# Side-chain swaps in a minibinder against a DUF362 protein

## The starting design

The target is a DUF362 domain-containing protein from the TACK group of archaea, and the binder is a helical miniprotein of 85 residues. All structures and binding changes here come from a computational model of the interface, not from measurement.

Target sequence: MFGLPKSVVAIVKGDGLRRMTVEALALIKAQEAVSPHDRVLIKPNYVLAKPPESGVTTDPRVVEGVIDFLQGHGVRDITVGEGGVYADTADEAFKRFGLTEMAAERGVRLVNLNLDRLVEVEVPEALELHRVKIARTAIDSTCIVSVPKLKVHKIAGVTLGMKNLMGTIMPKGIMHRHIHEKLVDLTRLLKPRITAIDGSYGCERDEISGQPVPMGIVIASRDVVSADAVGAAVMGIDPSSVRHVSLAHDLGLGVGVLDEIEVVGAPIDEVMRRFRQPSWVSRTFRISRWI

Starting binder: MSNEEFKEILREAAKKGIVESIIDLKEFVVYALNDDKRTEILNKRFEGKDDDEMFDVILEIFEEFGDDIKKKVYKELKKQIKILE

Modelled complex:
């Protein structure tokens, strides 16, 4: 068909996550999305301090690969930051996954975003997230690299590059009602320039207590909407059914339609596995109703 | 610990953004319990429940398992509130 693809997504298959990450980033020419003067925030998914082979959390080797790539292109100001579900979750994960030692060795900062200074931001032309408190480290960064895990989500449908940005805000519960619109608002505000999805293991049935799916892939893009569309497809989920992806596409935030995305590296149909879905549950009522 | 005492800490937790919905409470109970076997049992009991039913299940769990689970949840709520002060 005529027309050039609007976006590029890389899928790298293998068993050397650190090398695979550098390869995926090279395939999307990620060096064109960053400069040596950027203040980079790398945002892994450490929602809880569960081991990465659970399918819940970003493998630290993917984080290391991102650091390798950035430092290899002259970036010096690098922070790894996360605000997991609870106040001290990121600190637990940093320690458990060896990031405390790695960061010291690499000259990289670690920040618990839940305990960072919060900045209240008004979101102009927001669909639903009109005001939000964001960690200062995230709002002050000039380049965000979203490093999610490949997993389903009982509220959002998927947890990928857009959903992962919720780790930058407090309180996180404000996102649950109208989550798809609020994820678009948050993504438009933060605009991650690079997404690197850790698909070493995925997680089906539930984003926290589900079942690991060995996948052996890394997915990368300079367009977070495209990364998420391909991530959904790799899990056997129609990207058009993931409402924050289709809405972001329709609003011009990024490319969320597979026909408009060039996939480089391994093709989707070579790596795709159908993930079992969680039960969808409404979250419309505040706890105060019962207390 | 009384139910009223437990509700009071839940109100404080909600103000701090720790537990704002019944699903947040369910997830917090699972987290504070930190026990894969009990978590599997609890998740089974929550299947197919609406919000009102989930709250009732949580209260039933506290009555059935007594001080063990309720105490762990209360202790963890106090910890999280203190960290955010």
């Amino acid at each position: 068909m005529f027309g050039l693809p609007k976006s590029v997504v890389a899928i790298v298959k293998g068993d050397g996550l650190r090398r695979m990450t550098v390869e995926a980033l090279a395939l999307i020419k990620a060096q064109e999305a960053v400069s040596p003067h950027d203040r980079v925030l790398i945002k892994p998914n450490y929602v809880l301090a569960k081991p990465p082979e659970s399918g819940v959390t970003t493998d630290p080797r993917v984080v290391e690969g991102v650091i390798d790539f950035l430092q290899g292109h002259g970036v010096r100001d690098i922070t790894v930051g996360e605000g997991g579900v609870y106040a001290d979750t990121a600190d637990e994960a940093f320690k458990r996954f060896g990031l405390t030692e790695m960061a010291a060795e690499r000259g990289v900062r670690l920040v618990n975003l839940n305990l960072d200074r919060l900045v209240e931001v008004e979101v102009p032309e927001a669909l639903e997230l009109h005001r939000v408190k964001i960690a200062r480290t995230a709002i002050d960064s000039t380049c965000i690299v979203s490093v999610p895990k490949l997993k389903v989500h009982k509220i959002a449908g998927v947890t990928l590059g857009m959903k992962n940005l919720m780790g930058t805000i407090m309180p996180k519960g404000i996102m649950h009602r109208h989550i798809h619109e609020k994820l678009v608002d948050l993504t438009r505000l933060l605009k991650p320039r690079i997404t690197a999805i850790d698909g070493s293991y995925g997680c089906e049935r539930d984003e926290i207590s589900g079942q690991p799916v060995p996948m052996g892939i890394v997915i990368a893009s300079r367009d977070v909407v495209s990364a998420d569309a391909v991530g959904a497809a790799v899990m056997g989920i129609d990207p058009s059914s993931v409402r924050h992806v289709s809405l972001a596409h329709d609003l011009g935030l990024g490319v969320g339609v597979l026909d408009e995305i060039e996939v480089v590296g391994a093709p989707i149909d070579e790596v795709m596995r159908r993930f079992r879905q969680p039960s969808w549950v409404s979250r419309t009522f505040r706890i105060s109703r019962w207390i | 610990m009384s139910n009223e005492e437990f509700k009071e800490i839940l109100r404080e937790a909600a103000k701090k953004g720790i537990v704002e919905s019944i699903i947040d409470l369910k997830e917090f109970v699972v987290y504070a319990l930190n026990d894969d076997k009990r978590t599997e049992i609890l998740n089974k009991r929550f299947e197919g429940k609406d919000d009102d039913e989930m709250f009732d299940v949580i209260l039933e769990i506290f009555e059935e398992f007594g001080d063990d689970i309720k105490k762990k949840v209360y202790k963890e709520l106090k910890k999280q509130i203190k960290i955010l002060e």

The binder rests mostly on target loops and the C-terminal tail. Its helices 1 and 4, with the start of helix 2, meet the tail around I287, W290 and I291. Further along, helix 2 touches target K154, L48 and Y86, while helix 5 lies against target Y86, A87, D88 and L115.

Each candidate is compared with the parent sequence, the best design up to that point. Swaps always name binder residues.

## R11->E/E20->L/I83->Q

R11 in helix 1 packs on target I291, loop residue E20 forms a backbone hydrogen bond with target I287, and I83 in helix 5 touches target A87, D88 and L115. Predicted binding falls sharply relative to the parent sequence. The model cannot place this candidate with confidence, so neither the contacts nor the individual swaps can be assessed. All are dropped.

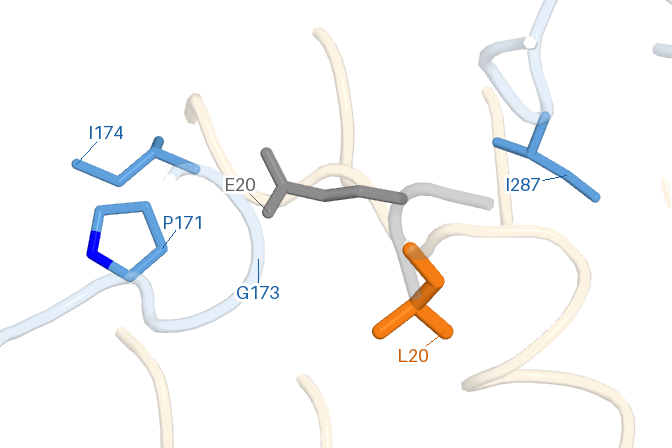
E20->L, overlaid on the earlier pose near target P171, G173, I174 and I287, with the old side chain gray, the new one orange and target residues blue. Each close-up shows one of several predicted models, with close polar atoms joined by dashes; the text counts only contacts that most of the models share.

## V19->I/F55->L/I83->R

Loop residue V19 grazes target I287, F55 in helix 4 packs on target W290 and I291, and I83 sits against target A87, D88 and L115. The computed affinity comes out about even, and the parent sequence stands. I19 packs on I287, L55 has no lasting contact, and R83 keeps only A87. The pose also shifts, bringing binder E20 to target H176, so gains may offset losses.

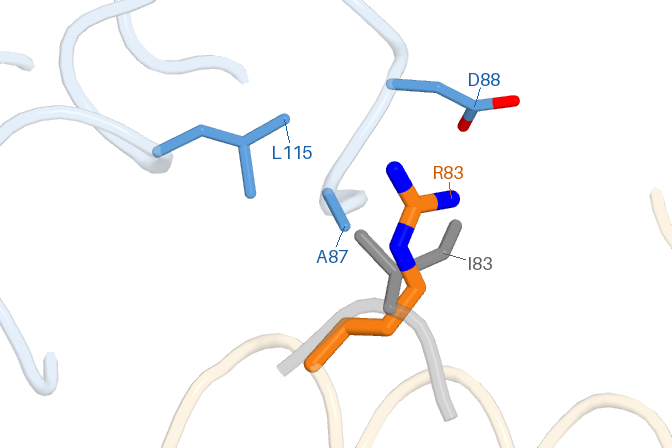
I83->R beside target A87, D88 and L115.

## I22->Q

I22, at the start of helix 2, packs on target W290. The mutant is predicted to preserve binding, and is not adopted. Q22 instead lies against target F285 and hydrogen-bonds to its backbone, a polar contact that may compensate for the lost hydrophobic one.

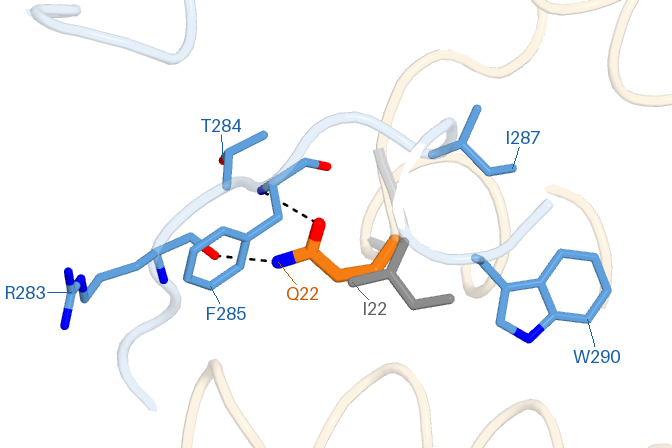
I22->Q near target T284, F285, I287 and W290.

## L25->K

L25 in helix 2 packs on target I287. With lysine here, the binder is expected to hold the target far more loosely, and leucine stays. No reliable pose emerges. A charge is probably costly beside the hydrophobic tail, though it could also disturb the binder's own packing.

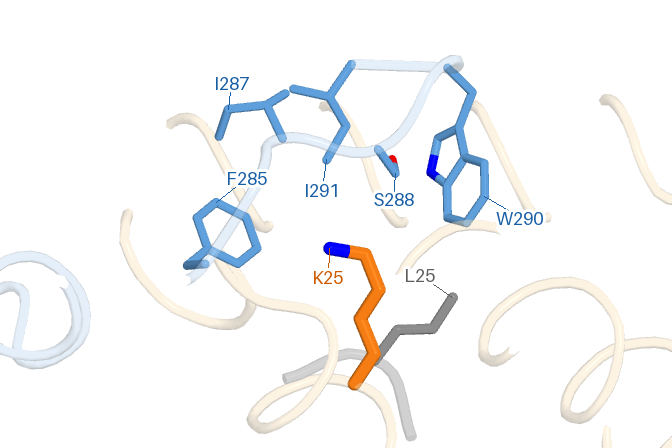
L25->K with target F285, I287, W290 and I291.

## D52->E

D52 in helix 4 forms a salt bridge with target R289, and both hydrogen-bonds to and packs on target W290. Modelled binding stays put, so D52 remains. The longer glutamate keeps the salt bridge but leaves W290, suggesting that this residue's contact with the tryptophan is dispensable.

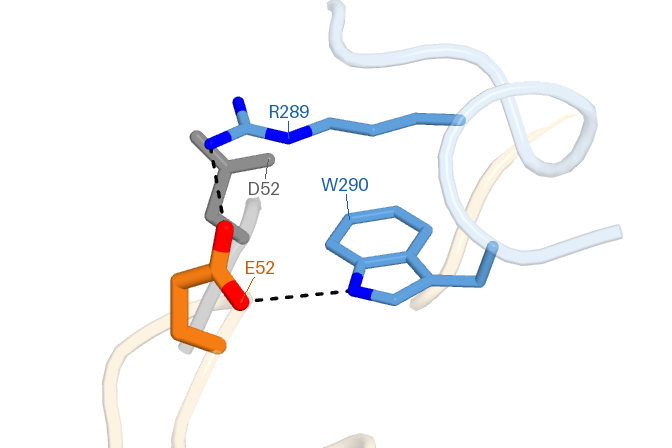
D52->E beside target R289 and W290.

## F46->M

F46 in helix 3 makes no persistent contact with the target. Against the parent sequence, the variant has a large predicted advantage and becomes the new parent.

M46 has no persistent contact either, but the pose shifts. Binder G17 forms backbone hydrogen bonds with target G173 and I174, and binder E20 packs on I174. Some contacts go, including the salt bridge from binder E27 to target K154. The effect appears indirect: flexible methionine may let the helices settle differently than a rigid ring allows.

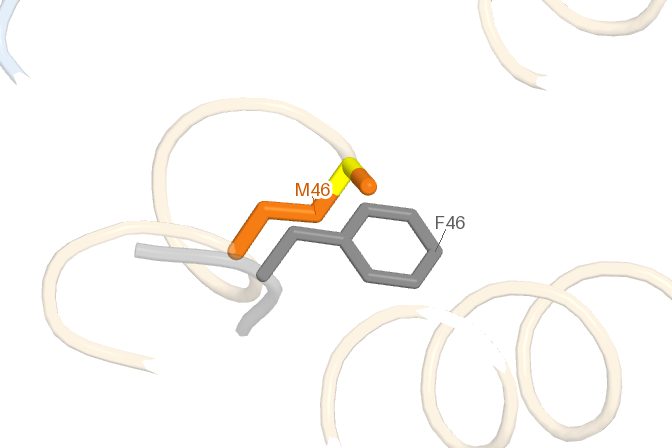
F46->M, with no target residue close enough to be drawn.

## F55->V

F55 still packs on target W290 and I291. Per the model, binding moves steeply downward after this swap, which is discarded. V55 touches only W290, and the backbone bonds from binder G17 to target G173 and I174 disappear. Short, beta-branched valine may support this pose poorly. Leucine was tolerated here, though alongside other swaps and in the earlier parent, so an aromatic ring may not be essential.

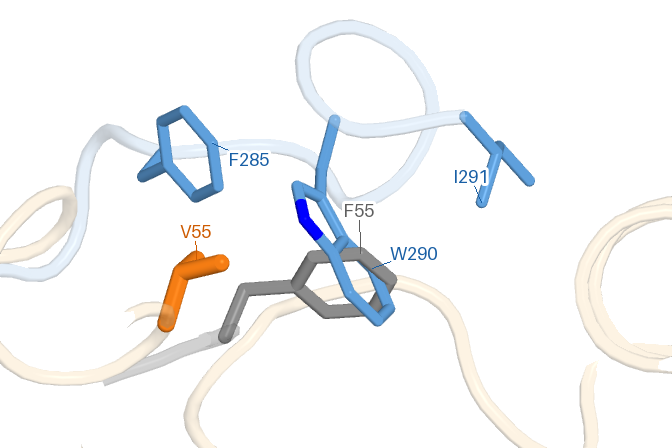
F55->V among target F285, W290 and I291.

## R11->K/K26->Y/Y31->A

R11 packs on target I291. In helix 2, K26 touches target W280 and forms a salt bridge with D206, but lies close to the positive K154. Y31 packs on target L48, Y86 and T89 and hydrogen-bonds to T89 and E92. The predicted affinity comes out ahead, and all three swaps are carried forward.

K11 keeps I291, while A31 retains only Y86. Y26 packs on target K154, I208 and W280 and hydrogen-bonds to S209. Trading charge repulsion for aromatic packing plausibly helps, but no candidate separates the three swaps.

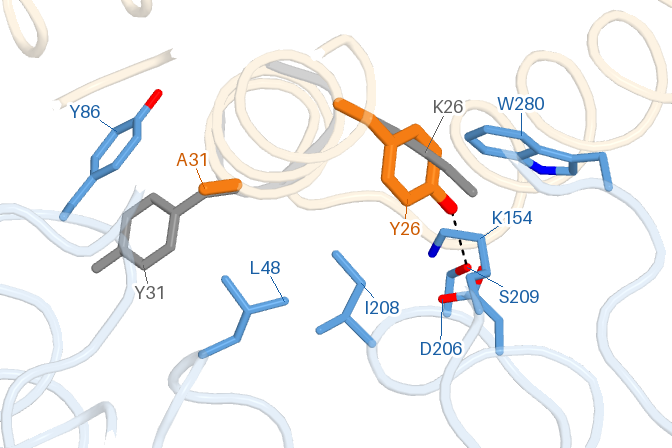
K26->Y and Y31->A with target L48, Y86, K154, D206, I208, S209 and W280.

## D51->V

D51 in helix 4 hydrogen-bonds to target S282 and T284 and packs on them and on W290. Predicted binding is preserved in the mutant, and the parent sequence is unchanged. V51 packs on target T284 and R286, while binder E20 loses its backbone bonds to the tail. The contacts do not explain why these losses cost so little.

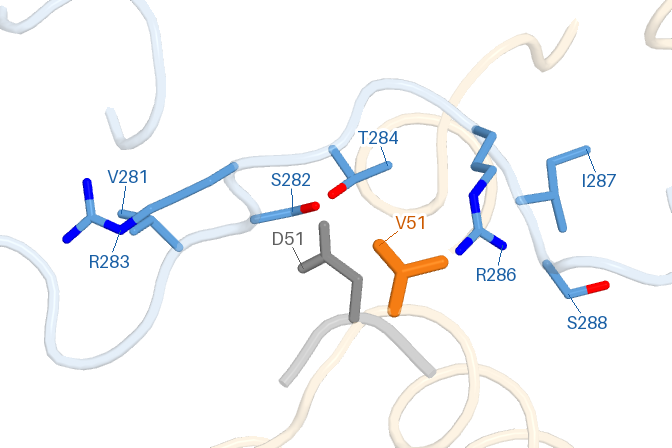
D51->V near target S282, T284 and R286.

## E20->D/S21->D/F28->K

E20 packs on target G173 and I174 and bonds through its backbone to R286 and I287. Its loop neighbor S21 touches target F285. F28 in helix 2 packs on target V85 and Y86, with a backbone hydrogen bond to Y86. The candidate is expected to bind much like the parent sequence and is set aside.

D20 forms salt bridges with target R177 and R286, D21 hydrogen-bonds to H176, and K28 keeps Y86 but not V85. The acids suit these basic neighbors, though lost packing may cancel the benefit.

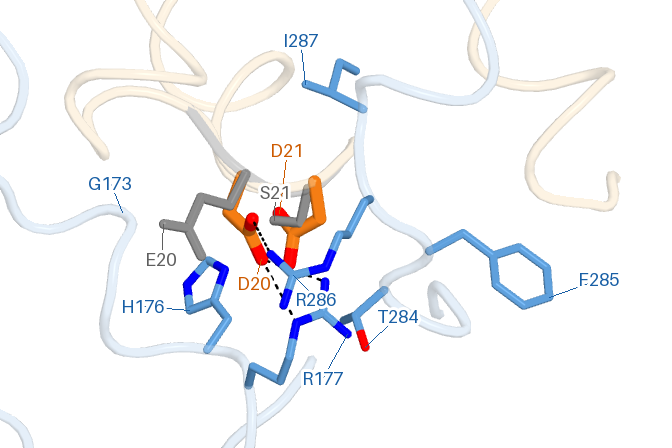
E20->D and S21->D near target H176, R177, F285, R286 and I287.

## E76->K

E76 in helix 5 packs on target Y86 and hydrogen-bonds to the backbone of A87. Computed binding holds level, and E76 is retained. K76 keeps Y86 and forms a salt bridge with target D88. Either charge finds a partner, which may be why neither is preferred.

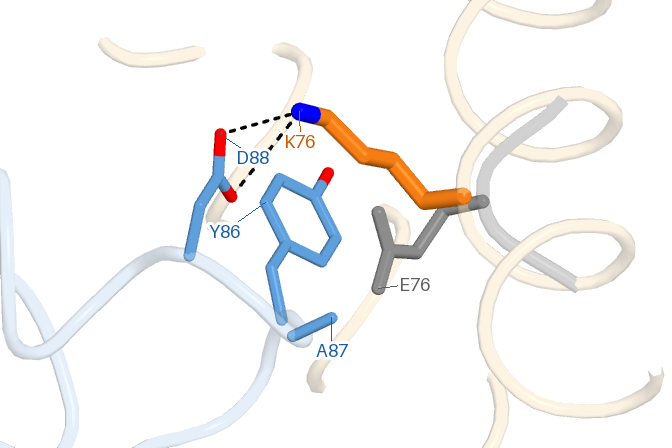
E76->K beside target Y86, A87 and D88.

## I23->A/A32->G/E47->R

In helix 2, I23 packs on target K154, I155, W280 and S282, and A32 just brushes Y86. Loop residue E47 touches and hydrogen-bonds to target S279. The predicted comparison is a tie, so the parent sequence stays. A23 retains only I155, G32 gains a backbone hydrogen bond to Y86, and R47 touches S279 without bonding. The bulk of I23 seems dispensable, at least in this combination.

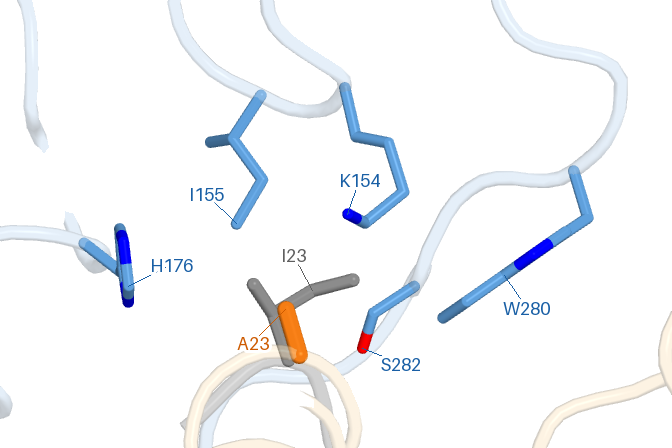
I23->A with target K154, I155, W280 and S282.

## E27->Y

E27 in helix 2 packs on target V85 and I208, close to the like-charged E207. Per the model, binding moves neither up nor down, and the swap is not kept. Y27 adds packing on target V47 and E207 and hydrogen-bonds to H153 and E207, while binder F28 loses V85. The richer contacts yield no evident net gain.

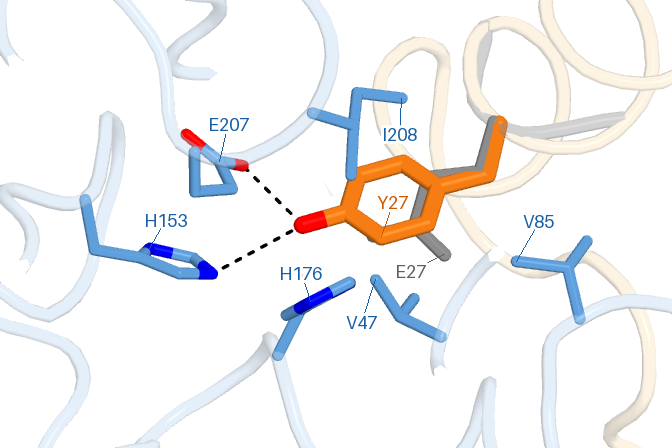
E27->Y among target V47, V85, H153, E207 and I208.

## D51->L

D51 bonds to target S282 and T284 and packs on W290. The modelled affinity of the leucine variant comes out even, leaving aspartate in place. L51 packs on target R286, I287 and S288, and binder E20 again loses its backbone bonds to the tail. As with valine, the tail may simply rearrange around a nonpolar side chain.

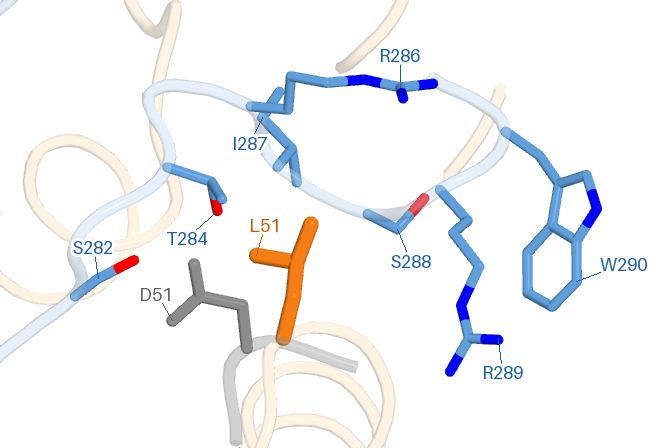
D51->L near target S282, T284, R286, I287 and S288.

## I22->V

I22 now packs on target S282, I287 and W290. The mutant's predicted binding is essentially unchanged, and I22 stays. The shorter V22 reaches only W290. Together with the earlier glutamine result, this suggests that the position does not need a precise fit.

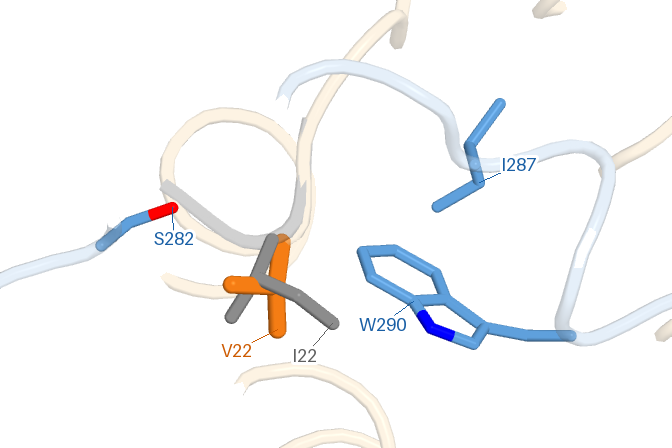
I22->V beside target S282, I287 and W290.

## E27->N

E27 lies against target V85 and I208, near the acidic E207. The asparagine variant is predicted to bind just like the parent sequence and is not taken forward. N27 keeps the packing and removes the charge. Since neither neutral replacement helps, the repulsion from E207 is probably minor.

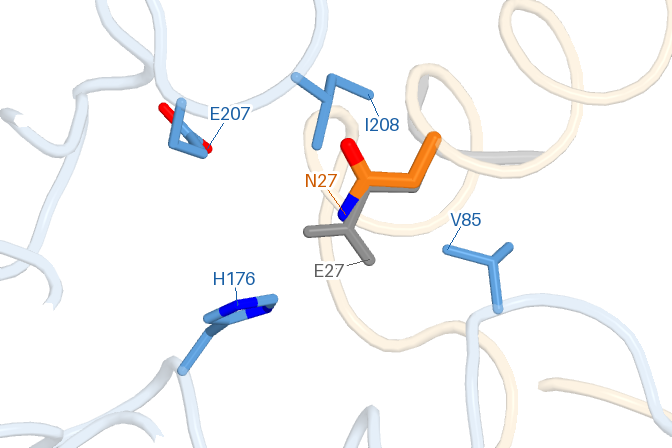
E27->N with target V85, E207 and I208.

## A31->V/E47->D/D52->N

A31 touches target Y86, E47 hydrogen-bonds to target S279, and D52 engages target R289 and W290. Expected binding stays where it is, and so does the parent sequence. V31 extends its packing to L48 and V85, D47 only skims S279 and W280, and N52 gives up the salt bridge while bonding to the backbone of W290. Added packing may balance the lost polar contacts.

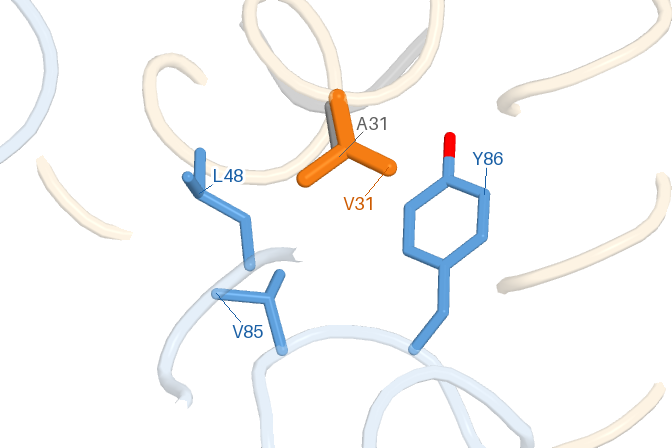
A31->V beside target L48, V85 and Y86.

## The final design

The best design carries R11->K/K26->Y/Y31->A/F46->M. It is predicted to bind far better than the start, with a confidently modelled interface in which M46 now packs on target W280.

Final binder: MSNEEFKEILKEAAKKGIVESIIDLYEFVVAALNDDKRTEILNKRMEGKDDDEMFDVILEIFEEFGDDIKKKVYKELKKQIKILE

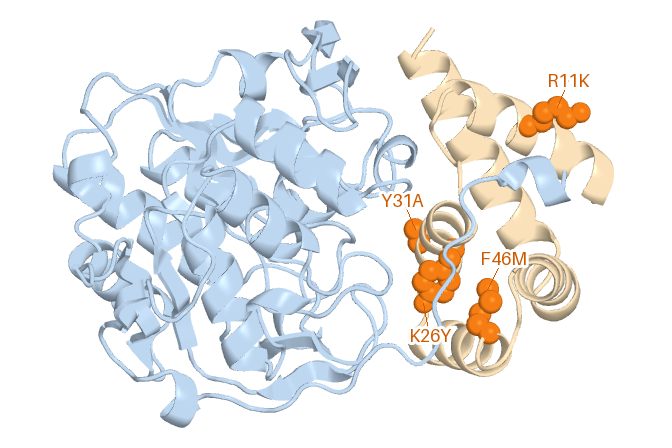
The final complex, with the target pale blue, the binder pale orange and side chains that differ from the start as orange spheres.

## What the target wants

The predictions favor hydrophobic cover for the target's tail at I287, W290 and I291, supplied by binder L10, I22 and F55. They favor keeping leucine at binder position 25 and a large nonpolar residue at 55. Lysine at 25 and valine at 55 each sharply weaken predicted binding, as does the combination R11->E/E20->L/I83->Q.

They also favor methionine over phenylalanine at binder position 46, and a pose in which the backbone of binder G17 pairs with target G173 and I174. Those bonds appear with the large predicted gain and vanish with F55->V. Tyrosine at binder position 26 fits against target K154, I208, S209 and W280, although its benefit is seen only alongside K11 and A31.

Binder F28, A31 and helix 5 cover the target's V85 to A87 loop, where varied side chains are tolerated. Binder positions 22, 27, 51, 52 and 76 are also permissive, and extra salt bridges or hydrogen bonds there bring no predicted gain.